# Reading a nanobody interface on a prostaglandin-H2 D-isomerase-like protein

The binder covers a patch of strands, neighbouring loops and a short stretch of helix, with hydrophobic side chains lying among polar and charged ones. The target is a prostaglandin-H2 D-isomerase-like protein from Colubroidea snakes, and the binder is a 115-residue nanobody. All structures and binding effects here are computed, not measured, and may be mistaken.

Target sequence: MKSLLIALGLALCCLAQVEWEEVTTASDKHLGSWVNVAAACDSPDALEQIRHMSAFVAVLSKPREDVFSILAFVPMPDGCKKVTYQFRKGEDGKYHSHCDDTTVTVESLKALGESIMSIIKYDDFRTAILHSRTVTQDPEIIEKFKEECKRLGYSKDQIVVLNPTVKCQEE

Starting nanobody: QVQLVESGGALVQPGGSLRLSCAASGFTLKSRDNRWYRQAPGKEREWVAGMYAFDGFKSYEDSVKGRFTISRDDARNTVYLQMNSLKPEDTAVYYCNVVNLYQYWGQGTQVTVSS

Backbone model:
Amino acid sequence: MKSLLIALGLALCCLAQVEWEEVTTASDKHLGSWVNVAAACDSPDALEQIRHMSAFVAVLSKPREDVFSILAFVPMPDGCKKVTYQFRKGEDGKYHSHCDDTTVTVESLKALGESIMSIIKYDDFRTAILHSRTVTQDPEIIEKFKEECKRLGYSKDQIVVLNPTVKCQEE
Amino acid sequence: QVQLVESGGALVQPGGSLRLSCAASGFTLKSRDNRWYRQAPGKEREWVAGMYAFDGFKSYEDSVKGRFTISRDDARNTVYLQMNSLKPEDTAVYYCNVVNLYQYWGQGTQVTVSS
Repeated sequence: MKSLLIALGLALCCLAQVEWEEVTTASDKHLGSWVNVAAACDSPDALEQIRHMSAFVAVLSKPREDVFSILAFVPMPDGCKKVTYQFRKGEDGKYHSHCDDTTVTVESLKALGESIMSIIKYDDFRTAILHSRTVTQDPEIIEKFKEECKRLGYSKDQIVVLNPTVKCQEE
Repeated sequence: QVQLVESGGALVQPGGSLRLSCAASGFTLKSRDNRWYRQAPGKEREWVAGMYAFDGFKSYEDSVKGRFTISRDDARNTVYLQMNSLKPEDTAVYYCNVVNLYQYWGQGTQVTVSS
């Protein structure tokens, strides 16, 4: 009887710890290279562009305590381009970047194991992005990403698993 | 044929120093994240230090800041961890880790800090 109660307690503990956990700030252990493996988007136009994207590498660094830098290696029709985005901590405690006439905000970061999910707010739409350390697509993590996207209000057809073939990387 | 080989682990007294090396073959380190992890007996493997691909930005876990330094020799394709002011709690197996698209681990090198 006691061992069955312990087993039930362990099972309940495991279930409570199999969900995404909020990351209040990016810590130094999260720095470095990430691969975008899946995304959700509530803009039809942006979603259509995402459907045709392959995975790419983004490198997260912290040049200052209130600044994060993302260097991305983006596949473009005319070749690979290195782009840099800088995010600065605002008075609302969130990181913002200003690109052209668009403000980009990191609404939240969530972690599960070695994977990270980011919620990114643009002026007119919101994306959820699954980040992995490698190009390997873990079906369990992808399913948990889809479940969290559904909880966040994305429909099934608003979620895309990216083509895992990375076309652009540092030499 | 891809390989990471750590070396330099030893038994040292508290306050001593060691330099760990991680030599890579089959790929270059300069285009990838180079990280050190450690695993103490009975504990989870934990991140210690990192050096990142594009600008060599370096970061350290709080308990080793000011004592440990990560560096890389591109000509030798080797990453180092200089460990100063060693404490008994630094006792662990130290692992070299390399990440970009794929993840590679060395077999580890034992560091023991004991009087």

Numbering runs sequentially along each chain, without an antibody scheme. Residues belong to the binder unless marked as the target's. Each variant is compared with the parent sequence, the best design up to that point.

## A53R

Q: A53 in CDR2 makes no steady target contact. Is predicted binding up, down or flat after A53R?

A: Up. R53 hydrogen-bonds to target S33, probably reaching a polar partner that alanine cannot. The replacement is kept.

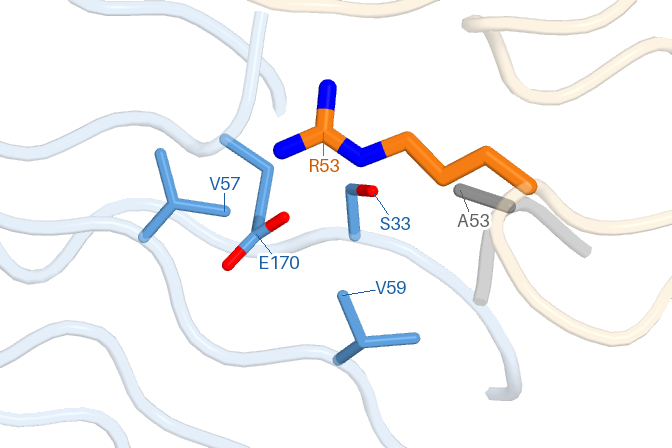
A53R near target S33, V57, V59 and E170, with the old side chain gray, the new one orange and target residues blue. These views use one predicted model apiece and draw its polar contacts as dashes; the text follows the consensus of the predictions, so the two can differ.

## Q103E

Q: Q103 in CDR3 hydrogen-bonds to target E114 and packs against target T134. Is predicted binding lost with Q103E?

A: No, it's gained, and E103 is kept. It only grazes target T134, while R35 gains a hydrogen bond to the backbone of target L31. The benefit may be indirect, since position 103 itself loses contact.

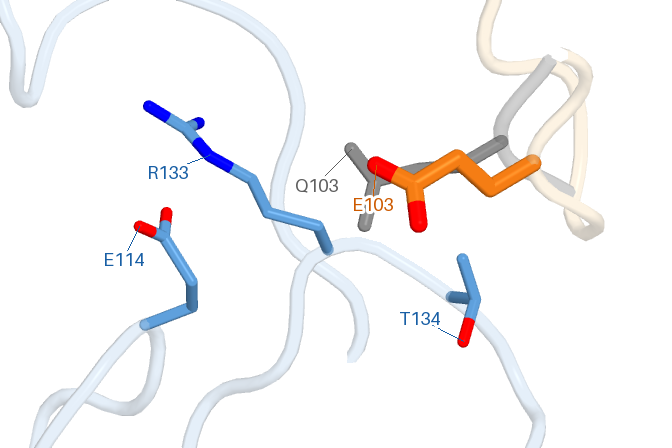
Q103E near target E114, R133 and T134.

## R32K+D55G+G56N+Y102E

Q: R32 in CDR1 and D55 and G56 in CDR2 lack steady contacts, while Y102 in CDR3 rests on target V135. How do these replacements affect the modelled bound state?

A: It is stabilised, and all four carry forward. E102 brushes target T134, and the others still make no steady contact. The contacts do not explain the gain, and no single replacement can take credit.

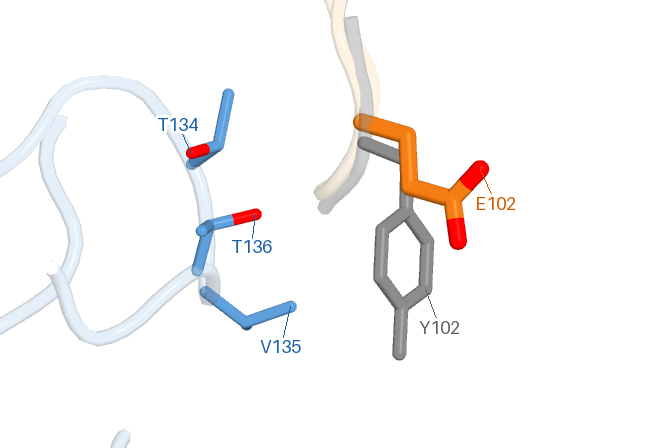
Y102E near target T134, V135 and T136.

## R53F

Q: R53 lies against target S33. Is predicted binding up, down or flat after R53F?

A: Far down, so R53 stays. No reliable pose emerges. A rigid aromatic ring probably fits poorly where a flexible, polar arginine or a small alanine can sit.

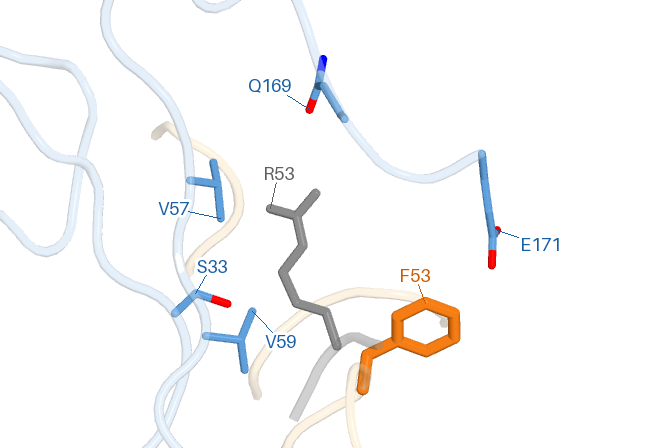
R53F near target S33, V57, V59, Q169 and E171.

## R35L+Y52A+S59F+L101Q

Q: R35 in CDR1 bonds to the backbone of target L31 and sits near the like-charged target R133. In CDR2, Y52 covers target L31 and G32, and S59 meets target D28. L101 in CDR3 shares a backbone hydrogen bond with target V135 and packs against target V135, V166 and Q169. Is predicted binding lost with these replacements?

A: Yes, it declines sharply, and the parent sequence stands. The nanobody adopts a different pose, with L35 on target V59, F59 on target F73, A52 grazing target S33 and Q101 without a steady partner. Removing several anchors together probably undoes the original fit.

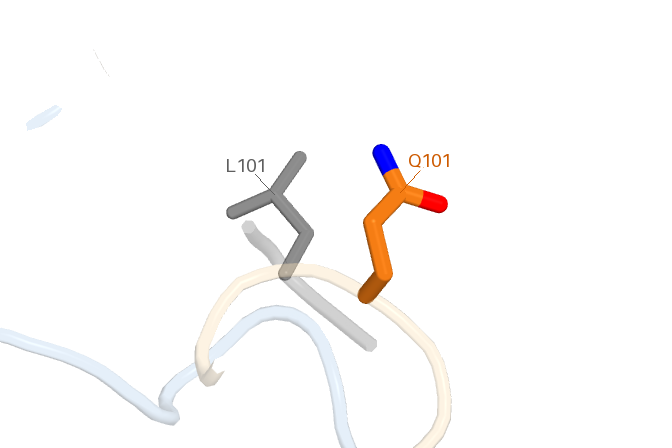
L101Q, with the old binder laid onto the new pose and no target residue close enough to draw.

## R35P+R53S+F54E+V99R

Q: R35 bonds to the backbone of target L31, and R53 lies against target S33. F54 in CDR2 packs on target V59, L71 and F73, while V99 in CDR3 skims target R133 and T134. How would you characterise this variant's impact on the modelled bound state?

A: It is severely destabilised, and the variant is dropped. No pose is dependable. Proline may distort the backbone, glutamate may suit the hydrophobic patch poorly, and R99 may repel target R133, but these effects cannot be separated.

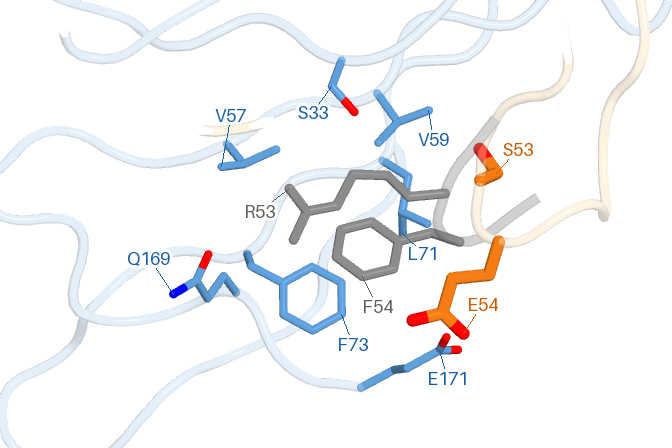
F54E and R53S laid onto the earlier design's pose, near target S33, V57, V59, L71 and F73.

## L29F+S31I+N34D

Q: In CDR1, L29 and N34 have no steady partners, and S31 only grazes target E171. Is predicted binding up, down or flat after these replacements?

A: Up, and all three are kept. None makes a steady contact in this model. However, R53 gains a salt bridge to target E170 and packs on target L71, though it nears the positive target K82. F54 leaves target V59 and L71, and L101 stops packing on target V135. The trio may help by resettling the loops.

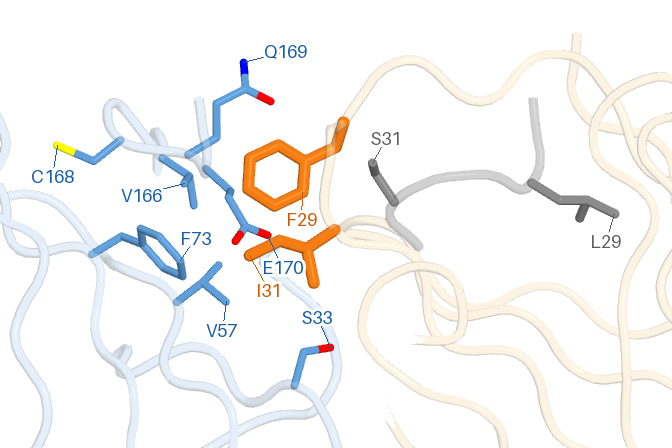
S31I and L29F near target V57, F73, V166, Q169 and E170.

## D33N+S59A+E102R+E103D

Q: D33 in CDR1 hydrogen-bonds to target S33, including its backbone, and S59 meets target D28. E102 and E103 lightly touch target T134, and E102 also brushes target T136. Is predicted binding lost with these replacements?

A: Yes, heavily, and they are discarded. The model finds no convincing pose. Weaker hydrogen bonding at 33 or the charge reversal at 102 could be responsible, but neither is tested alone.

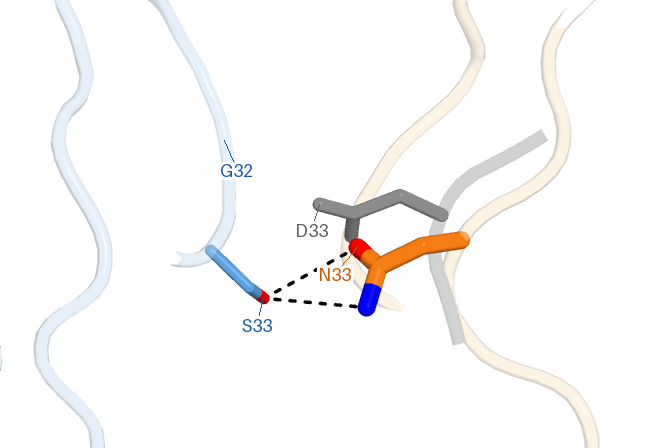
D33N near target G32 and S33.

## D34N+R53F+E102N+E103D

Q: D34 has no steady partner, R53 pairs with target E170 and packs on target L71, and E102 and E103 skim the target loop around T134. What do these replacements do to the modelled bound state?

A: They greatly destabilise it, so the parent sequence remains. No trustworthy pose forms. R53F is the likeliest cause, since it removes the salt bridge and was damaging alone, though the others may contribute.

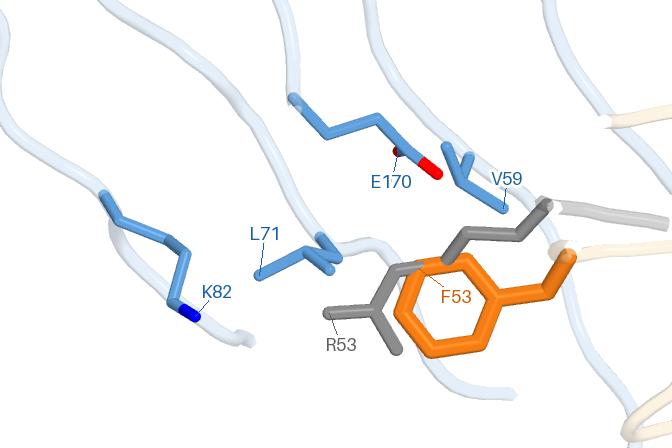
R53F near target V59, L71, K82 and E170.

## I31H

Q: I31 has no steady target contact. Is predicted binding up, down or flat after I31H?

A: Far down, so I31 stays. H31 grazes target E170 and E171. R53 trades packing on target L71 for a hydrogen bond to target S33, F57 leaves target V59, and L101 regains target V135. The ring may disturb the fit, though these small changes hardly explain so large a drop.

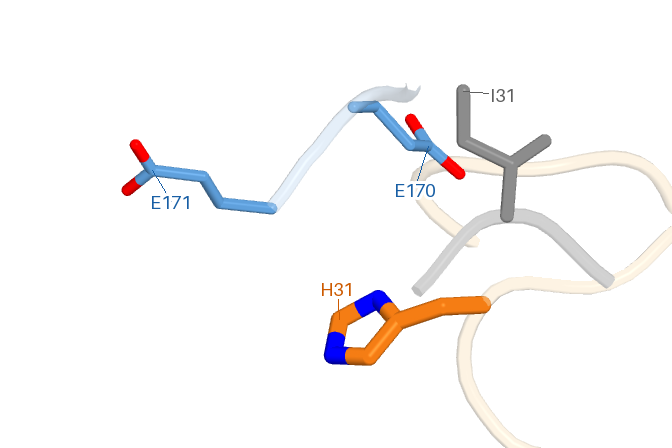
I31H near target E170 and E171, with the old binder laid onto the new pose.

## Y52D

Q: Y52 packs against target L31 and G32. Is predicted binding lost with Y52D?

A: Yes, it declines, and Y52 is retained. D52 makes no steady contact, the pose shifts, and R35 loses its bond to target L31. A short, charged side chain probably cannot replace the ring's broad packing surface.

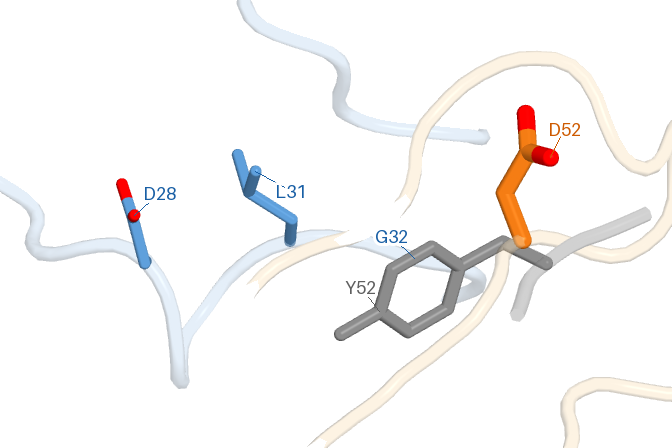
Y52D near target D28, L31 and G32.

## F57S

Q: F57 in CDR2 rests on target L31, V59 and S61. How would you characterise the impact of F57S on the modelled bound state?

A: It is essentially unaltered, and the parent sequence keeps F57. S57 has no steady partner, while R53 moves from target L71 to target S33 and V59. The ring's packing appears dispensable, perhaps because R53 compensates.

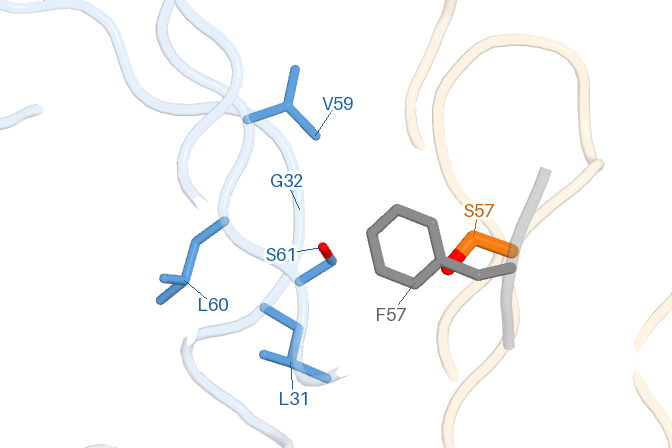
F57S near target L31, V59 and S61.

## I31P

Q: I31 lacks a steady partner in the parent sequence. Is predicted binding up, down or flat after I31P?

A: Steeply down, and proline is rejected. P31 also lacks a partner. R35 loses its bond to target L31 and R53 leaves target L71, although F54 regains target V59. Together with I31H, this suggests that position 31 influences how CDR1 sits, here perhaps through proline's constrained backbone.

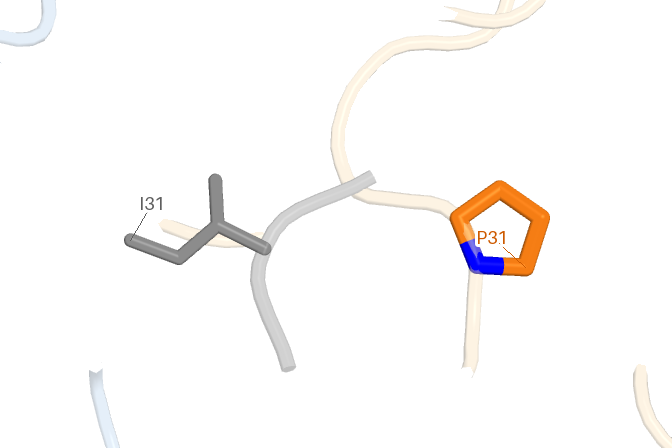
I31P, with the old binder laid onto the new pose and no target residue close enough to draw.

## V99L

Q: V99 makes only glancing contact with target R133. Is predicted binding lost with V99L?

A: No, it's gained, and L99 is kept. Leucine packs against target R133, probably because it reaches further along arginine's hydrocarbon stem. R53 adds packing on target V59, while R35 loses its bond to target L31.

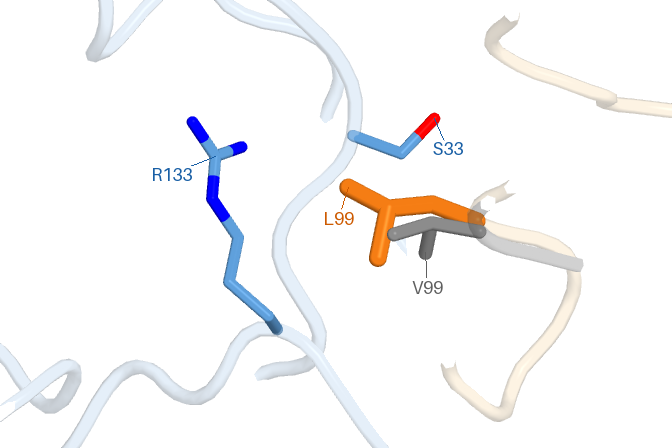
V99L near target S33 and R133.

## F29L+K30R+F57S+L99I

Q: In the current parent sequence, F29 packs on target V57, V166 and Q169. K30 in CDR1 bonds through its backbone to target Q169 and touches target E171. F57 covers target L31, V59 and S61, and L99 meets target R133. How do these replacements affect the modelled bound state?

A: It is strongly destabilised, and they are not kept. L29 has no steady contact, R30 grazes target E171, and S57 grazes target S61, while I99 still packs on target R133. R53 loses its salt bridge to target E170. Because F57S alone was neutral earlier, the CDR1 replacements are plausible but unproven causes.

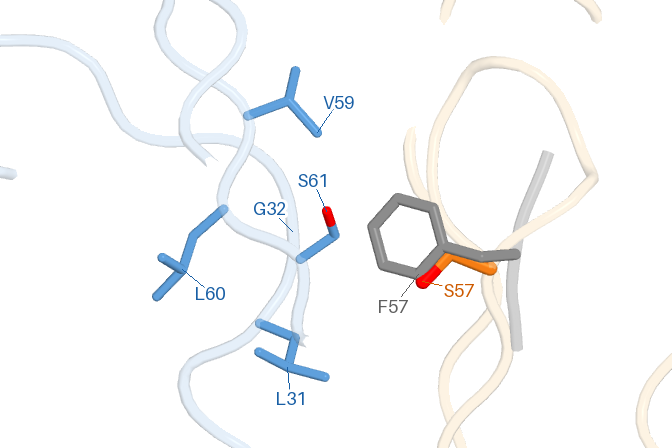
F57S near target L31, V59 and S61.

## What the predictions favor

The best design carries L29F+S31I+R32K+N34D+A53R+D55G+G56N+V99L+Y102E+Q103E. It is predicted to bind far better than the starting nanobody, with a confidently modelled interface.

Final nanobody: QVQLVESGGALVQPGGSLRLSCAASGFTFKIKDDRWYRQAPGKEREWVAGMYRFGNFKSYEDSVKGRFTISRDDARNTVYLQMNSLKPEDTAVYYCNVLNLEEYWGQGTQVTVSS

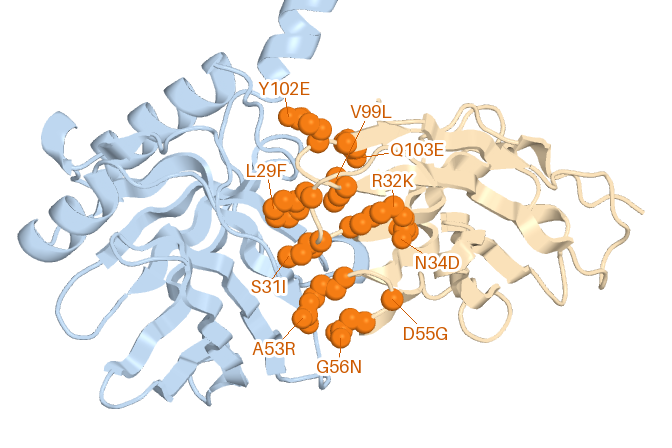
The whole final complex, with the target pale blue, the binder pale orange and side chains that differ from the start as orange spheres.

The clearest predicted preferences are a long, positive side chain at 53 to reach target E170, an aromatic ring at 52 over target L31 and G32, and leucine at 99 against target R133. Glutamate at 103 also helps, for less obvious reasons.

In the final model, hydrophobic F29 rests on target V57 and V166, and I31 on target F73 and E170. The K30 backbone bonds to target Q169, acidic D33 to target S33, the L101 backbone to target V135, and E102 to target T136. Framework W47 covers target D28 and K29. These contacts look worth preserving, though most are not tested singly, whereas the ring at 57 appears optional.

The predictions argue against phenylalanine at 53, aspartate at 52, histidine or proline at 31, and replacing several anchors at once.